Editing a minibinder against a bromodomain-containing protein

The target is a bromodomain-containing protein from a chordate. The site on it is made mostly of loops, with tyrosines contributed by helices.

Target sequence: EQTPLQEALNQLIRQLQRKDPSAFFSFPVTDLVAPGYSSIIKRPMDFSTMKDKVKKECYKSLDELMVDFKIMCENAMIYNKPDTIYHKAARKLLHSGMKILSQVCIE

Starting binder, 76 residues: ESRIERLQRSILRRARELRRRGDDAGIEAFLAALRRMRDKRLLIRNILLQLADFAARSPEEARFFRRLVDEYEAGQ

Here is the predicted structure of the unmutated complex.
Amino acid sequence: EQTPLQEALNQLIRQLQRKDPSAFFSFPVTDLVAPGYSSIIKRPMDFSTMKDKVKKECYKSLDELMVDFKIMCENAMIYNKPDTIYHKAARKLLHSGMKILSQVCIE
Amino acid sequence: ESRIERLQRSILRRARELRRRGDDAGIEAFLAALRRMRDKRLLIRNILLQLADFAARSPEEARFFRRLVDEYEAGQ
């Protein structure tokens, strides 16, 4: 059984994930597949981690999820050079997702 | 080591072995085995993409990993 906040956050994550149809951001990036990742990226984030944080009631507001979402996209743009698929996907997801988030937060 | 890390390591090791050997029948068997794990489809796809974009040590290896992504998806 979930609180109203948990329900709202999970619905928001579903909306944001629909903007990542290739699932680039569904699961954690680790040093095994991305050499040096943890030395460059100090706060890793992905959709699965956001879902776990909702389950554990780590978020006190939609704004806190929005911060993690921004961090997730920005990490990919920091680690990956601008002409890469992941960088471009992150930039697009950030723009599309921030539109959704600004509308939800206004209302 | 997490379950995700174990799967990442297993897939990376196997993909590199298959490329080194040039074993096309082994590649098909490997992809078939991955497809049988239907409950992990998004995770496996994500791992294969990460190999192509992050783990590859050469353009040739990157092309091979991208081939694996494409063939994995074609069998869905």
């Amino acid at each position: 059984e979930q609180t109203p906040l948990q329900e709202a956050l999970n619905q928001l994550i579903r909306q944001l994930q629909r903007k990542d149809p290739s699932a680039f951001f569904s699961f954690p990036v680790t040093d095994l597949v991305a050499p040096g990742y943890s030395s460059i990226i100090k706060r890793p984030m992905d959709f699965s981690t956001m879902k776990d944080k909702v389950k554990k009631e780590c978020y006190k507001s939609l704004d806190e999820l929005m911060v993690d979402f921004k961090i997730m996209c920005e990490n990919a743009m920091i680690y990956n050079k601008p002409d890469t698929i992941y960088h471009k996907a992150a930039r697009k997801l950030l723009h599309s997702g921030m539109k959704i988030l600004s509308q939800v937060c206004i209302e | 080591e997490s379950r995700i890390e174990r799967l990442q390591r297993s897939i990376l090791r196997r993909a590199r072995e298959l490329r080194r050997r040039g074993d096309d029948a082994g590649i098909e068997a490997f992809l078939a085995a991955l497809r049988r794990m239907r409950d992990k489809r998004l995770l496996i796809r994500n791992i294969l993409l990460q190999l192509a974009d992050f783990a590859a040590r050469s353009p040739e290896e990157a092309r091979f990993f991208r081939r694996l992504v494409d063939e994995y998806e074609a069998g869905q």

The binder's first helix lies along target P28, T30, L32 and V33. Its third helix hydrogen-bonds to the target's loop backbone and meets the aromatic rings of F24, F27, Y79 and Y86. All structures and binding outcomes here are computed predictions, and none comes from an experiment. Each round edits the template, meaning the best design so far, and is compared with it.

Problem: What happens with L to F at position 43 and F to I at position 54?

Solution: The variant comes out behind in the prediction and is dropped. In the template's third helix, L43 rests on target F27, while F54 nestles among target V29, V33, A34, Y79 and Y86. The variant has no reliable pose, so crowding at 43 or poorer filling at 54 remains a guess.

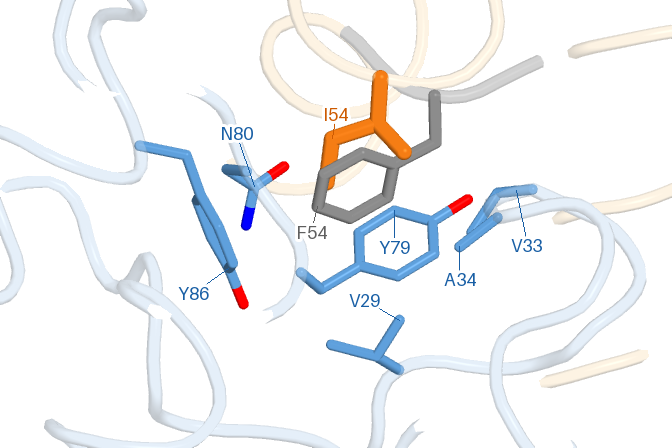
F to I at position 54, with the old side chain gray, the new one orange and target residues including V29, Y79 and Y86 blue. Throughout, dashed lines are the polar contacts of just the one model drawn; the text goes by what most predictions agree on, which may be fewer bonds.

Problem: What about R to S at position 45 and N to Y at position 46?

Solution: The prediction puts this pair far behind, and the template stands. Binder R45 and N46 hydrogen-bond to the target backbone from S22 to F24. A short serine and a bulky tyrosine may fail to replace those bonds, though the variant cannot be placed confidently.

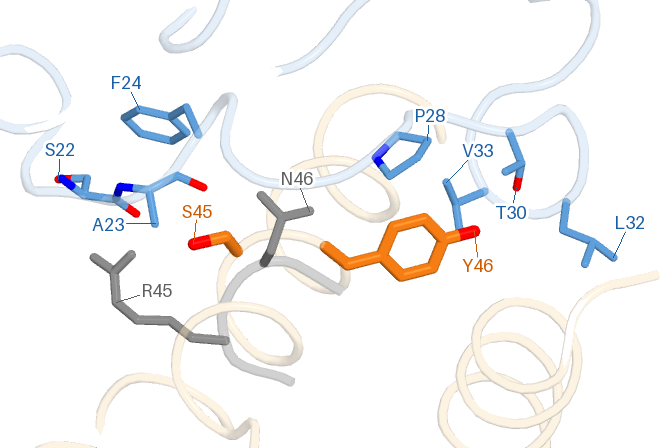
R to S at position 45 and N to Y at position 46, overlaid on the earlier pose beside target S22, A23 and F24.

Problem: How do L to R at position 49 and A to E at position 55 fare?

Solution: They come out far behind in the prediction and are discarded. Binder L49 ordinarily touches target F24, and A55 sits against target V33, sharing a backbone hydrogen bond. Charges plausibly suit these greasy neighbours poorly, but no dependable pose confirms it.

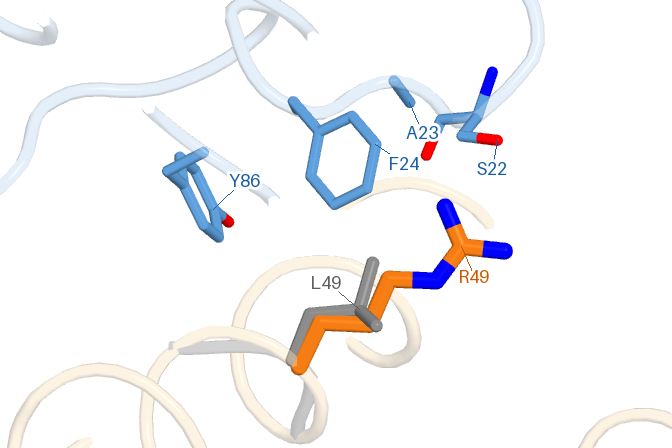
L to R at position 49, overlaid on the earlier pose near target F24 and Y86.

Problem: What follows from Q to R at position 50 and F to N at position 54?

Solution: This design comes out ahead in the prediction and becomes the template. Binder R50 trades glutamine's hydrogen bond to the target P28 backbone for contact with V29 and Y86, while still touching V33. Binder N54 only grazes the pocket that phenylalanine filled. Arginine's long chain may compensate, but the edits cannot be judged separately.

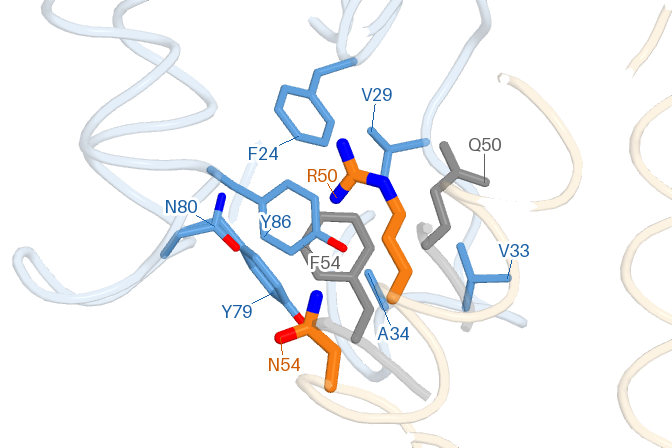
Q to R at position 50 and F to N at position 54, among target V29, V33, Y79 and Y86.

Problem: What about D to H at position 53 and N to Y at position 54?

Solution: The pair comes out ahead in the prediction, and both edits join the template. Where D53 leaned on target Y86, H53 also reaches T84 and hydrogen-bonds to N80. Binder Y54 refills the pocket between target V29, V33, A34, Y79 and Y86 and likewise bonds to N80. Rings with polar atoms seem suited to a greasy pocket containing an asparagine.

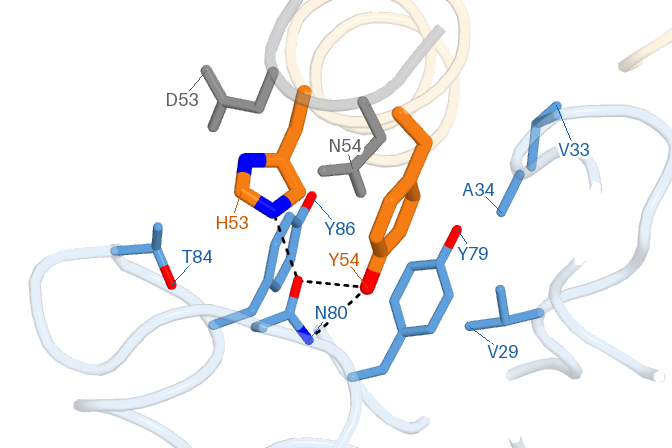
D to H at position 53 and N to Y at position 54, with target Y79, N80, T84 and Y86.

Problem: How do R to Q at position 50 and L to A at position 51 fare?

Solution: They come out ahead in the prediction, giving a new template. Binder R50 had shifted to bond with the backbone of target F24, F27 and P28. The restored glutamine bonds to P28 and lies against V29 and V33, perhaps a better fit beside binder Y54. Alanine at 51 gives up only a faint touch on target V33.

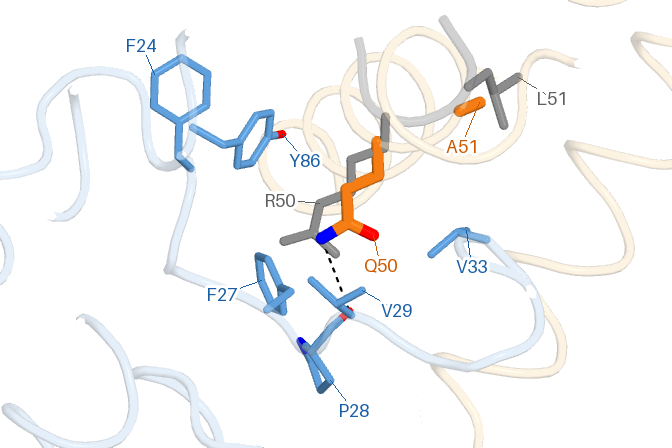
R to Q at position 50 and L to A at position 51, near target P28, V29 and V33.

Problem: What happens with I to H at position 4 and Y to F at position 54?

Solution: The variant falls far behind in the prediction and is set aside. Binder H4, in the first helix, meets target P28 as isoleucine did. F54 stays in the pocket but loses target Y86 and, lacking a hydroxyl, the bond to N80. That loss is a likely cause, although H4 may contribute.

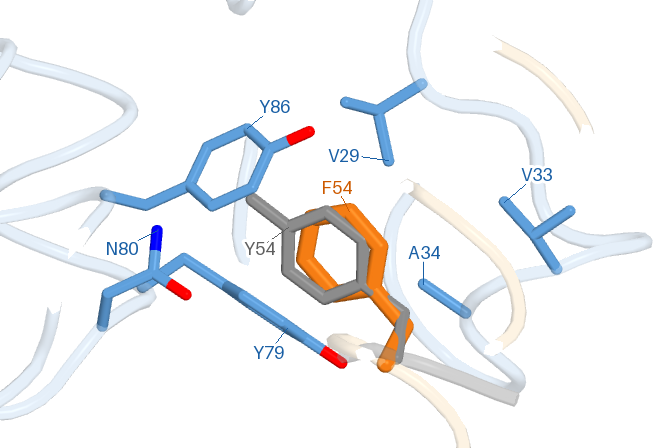
Y to F at position 54, among target V29, Y79, N80 and Y86.

Problem: What comes of E to W at position 5 and L to G at position 49?

Solution: Far behind in the prediction, this pair is not kept. Binder W5 extends glutamate's contact with target L32 to T30 and D31, but other first-helix contacts disappear. G49 loses leucine's light touches on target S22 and F24, and glycine may also loosen the helix.

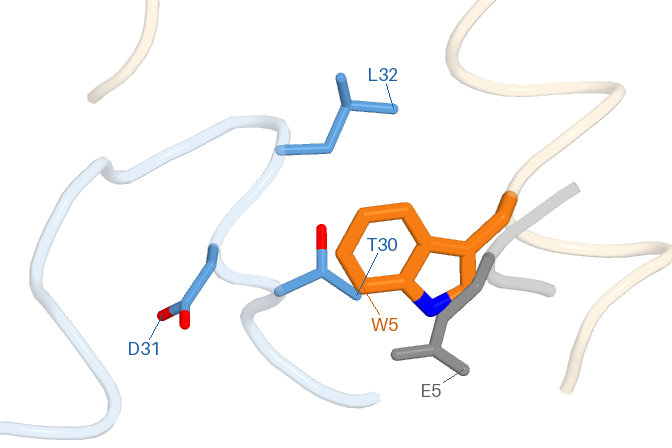
E to W at position 5, beside target T30, D31 and L32.

Problem: What about E to V at position 5 and N to W at position 46?

Solution: The design comes out far behind in the prediction, leaving the template unchanged. Binder position 5 moves from target L32 to T30. W46 bonds to the backbone of target F24 instead of A23 and spreads over F27, P28 and V29. Its bulk may explain why binder Q50 loses its bond to P28.

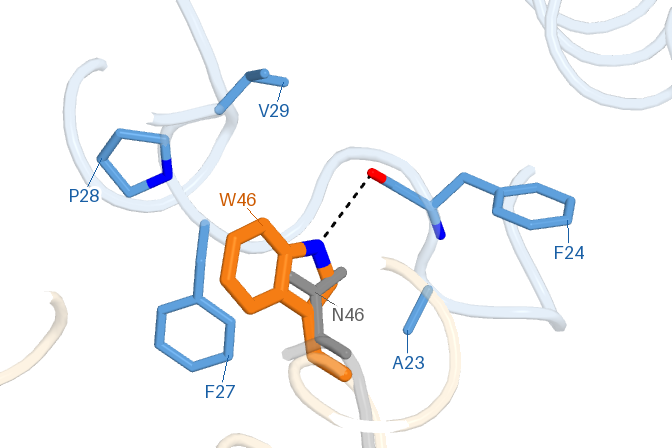
N to W at position 46, with target F24, F27, P28 and V29.

Problem: How do Q to R at position 8 and Q to M at position 50 fare?

Solution: In the prediction they land far behind, so both glutamines stay. Binder Q8 hydrogen-bonds to target T30, and Q50 to the target P28 backbone. Methionine's side chain cannot donate such a bond, which may matter, but the variant's placement is uncertain.

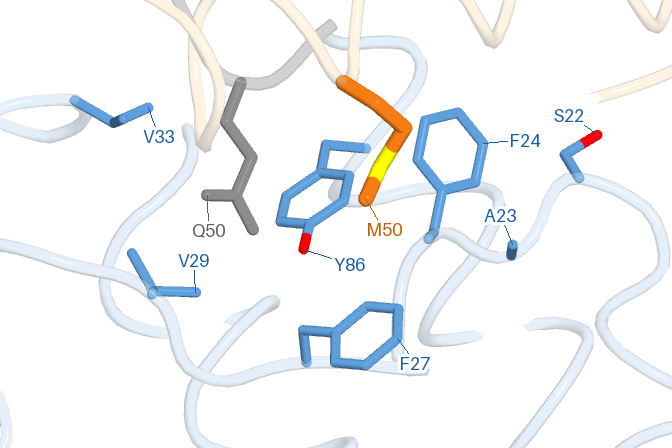
Q to M at position 50, with target F27, V29 and V33.

Problem: What follows from L to I at position 12 and L to V at position 43?

Solution: This pair comes out far behind in the prediction and is dropped. Binder I12 adds target L32 to leucine's contact with V33, and V43 still meets target F27, while binder E5 loses L32. Both new residues branch near the backbone, which helices tend to disfavor, so the cost may lie there.

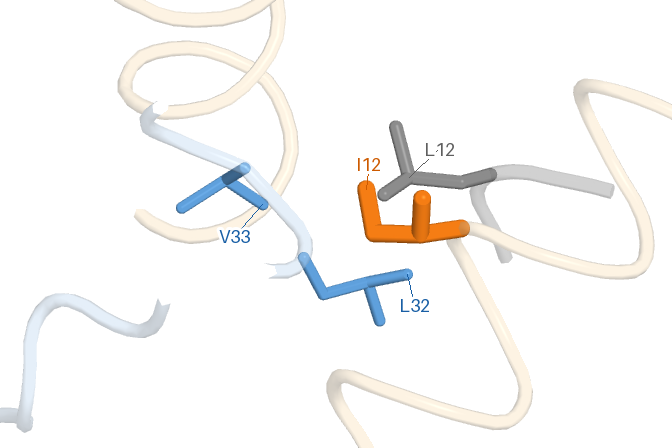
L to I at position 12, beside target L32 and V33.

Problem: What if L to I at position 12 comes with L to I at position 49?

Solution: The prediction again leaves the variant far behind, and the template holds. Binder I12 touches target L32 and V33, while I49 skims target F24 and Y86 much as leucine did. The shared I12 is a suspect, though it is not tested alone.

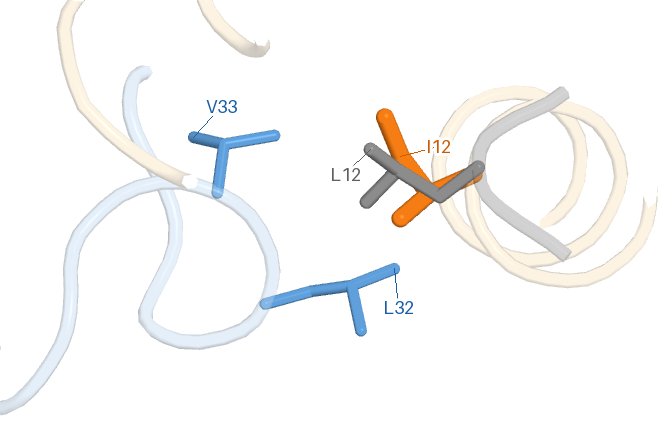
L to I at position 12, with target L32 and V33.

Problem: What happens with R to L at position 9 and H to F at position 53?

Solution: The design comes out behind in the prediction and is not adopted. Binder L9 only brushes target L32, where arginine rested. F53 keeps target Y86 and exchanges T84 for I85, but cannot hydrogen-bond to N80. Either loss could account for the result.

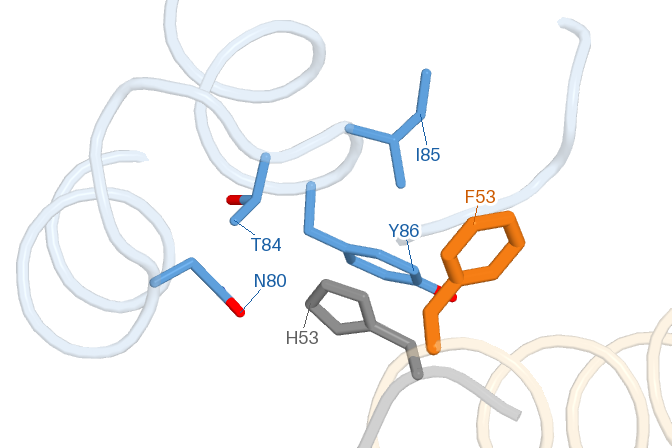
H to F at position 53, near target N80, T84, I85 and Y86.

Problem: What about N to D at position 46 and H to I at position 53?

Solution: These edits finish far behind in the prediction and are discarded. No trustworthy pose emerges. Charged aspartate cannot donate asparagine's bond to the target A23 backbone, nor can isoleucine reproduce histidine's bond to target N80, so lost polar anchoring is plausible.

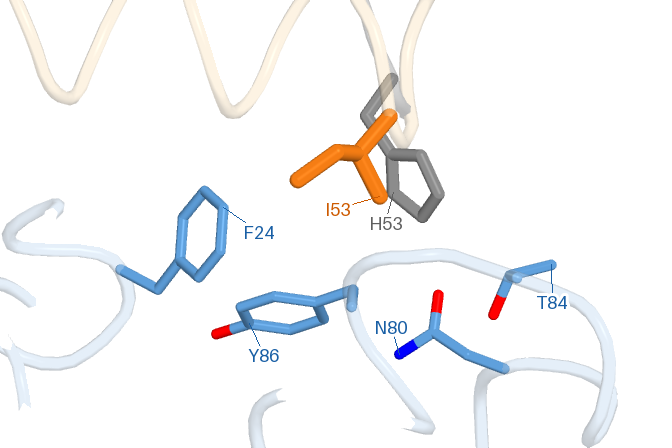
H to I at position 53, with target N80, T84 and Y86.

Problem: How does L to W at position 42 fare with H to I at position 53?

Solution: It comes out far behind in the prediction, and neither edit is kept. Binder L42 scarcely reaches target F27, whereas H53 engages target N80, T84 and Y86. Both I53 variants lack a convincing pose, which points toward that edit without isolating it.

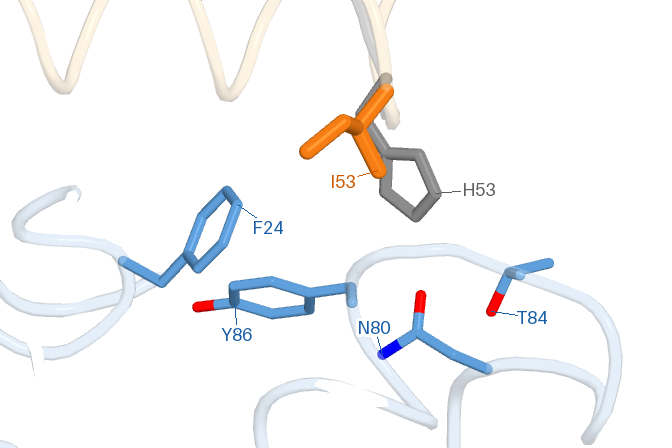
H to I at position 53, near target F24, N80 and Y86.

Problem: What comes of L to K at position 12 and L to V at position 49?

Solution: The template stays, as the variant trails far behind in the prediction. Binder K12 swaps leucine's contact with target V33 for a bond to the L32 backbone, and V49 sits more firmly on target F24 and Y86. Lost greasy cover or a less stable helix may outweigh these gains.

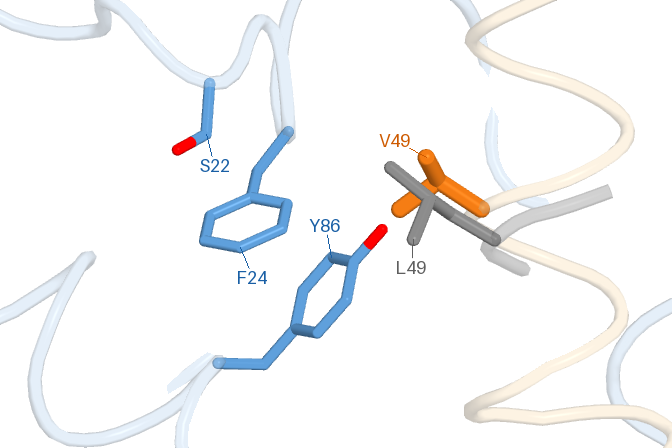
L to V at position 49, beside target S22, F24 and Y86.

Problem: What follows from R to K at position 45 and L to A at position 49?

Solution: The pair comes out behind in the prediction and is set aside. Binder K45 keeps arginine's charge but loses its bond to the target S22 backbone. A49 retains only a light touch on target Y86. This edge of the interface probably loosens.

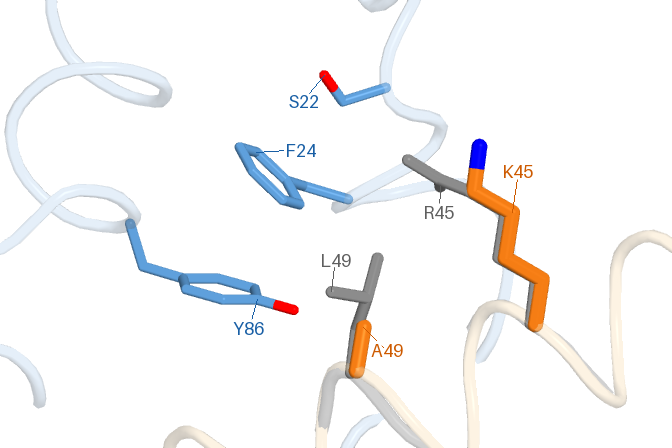
R to K at position 45 and L to A at position 49, with target S22, F24 and Y86.

Problem: What about R to H at position 45 and N to V at position 46?

Solution: The variant comes out about level in the prediction, and the template is retained. The bonds to the backbone of target S22 and A23 vanish, and binder H45 finds no lasting partner. Binder V46 rests on target A23 and F27, so compact greasy contact may substitute for those bonds.

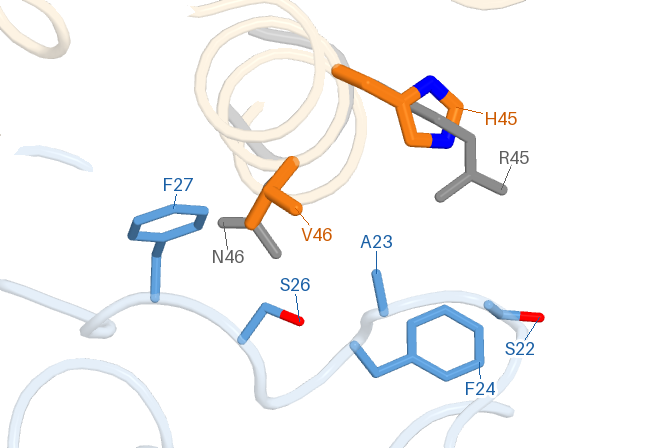
R to H at position 45 and N to V at position 46, near target S22, A23 and F27.

Problem: What happens with L to W at position 42 and A to Y at position 55?

Solution: The prediction places this design far behind, and it is dropped. Binder W42 grazes target F27 as leucine did, and Y55 preserves alanine's contact and backbone bond with target V33. The contacts do not explain the result.

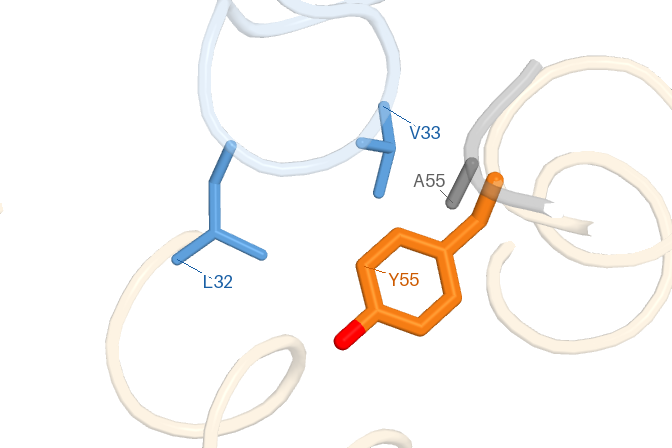
A to Y at position 55, beside target L32 and V33.

The best design is the template from round six, far ahead of the start in the prediction. It carries L to A at position 51, D to H at position 53 and F to Y at position 54.

Final sequence: ESRIERLQRSILRRARELRRRGDDAGIEAFLAALRRMRDKRLLIRNILLQAAHYAARSPEEARFFRRLVDEYEAGQ

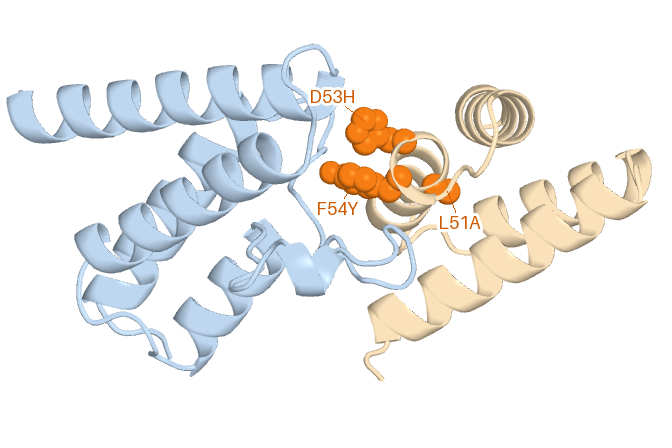
The final complex, with the target pale blue, the binder pale orange and side chains that differ from the start as orange spheres.

Against this target, the predictions favor rings that can also hydrogen-bond at binder positions 53 and 54: histidine against target T84 and Y86, and tyrosine in the pocket beside V29 and Y79, both bonding to N80. Around them they favor glutamine at 50, reaching the target P28 backbone, and small alanines at 51 and 55. The first helix does best with Q8 bonding to target T30, and with I4, E5, R9 and L12 covering target P28, L32 and V33. Binder positions 45 and 46 accept either arginine with asparagine or histidine with valine.

Because the edits come in pairs, the cautions are inferences. The predictions disfavor removing the bonds to target N80, putting large rings at binder positions 5, 42, 46 or 55, adding charge beside target F24 or V33 through positions 12, 49 or 55, and replacing the binder's leucines at 12, 43 and 49, even with close relatives.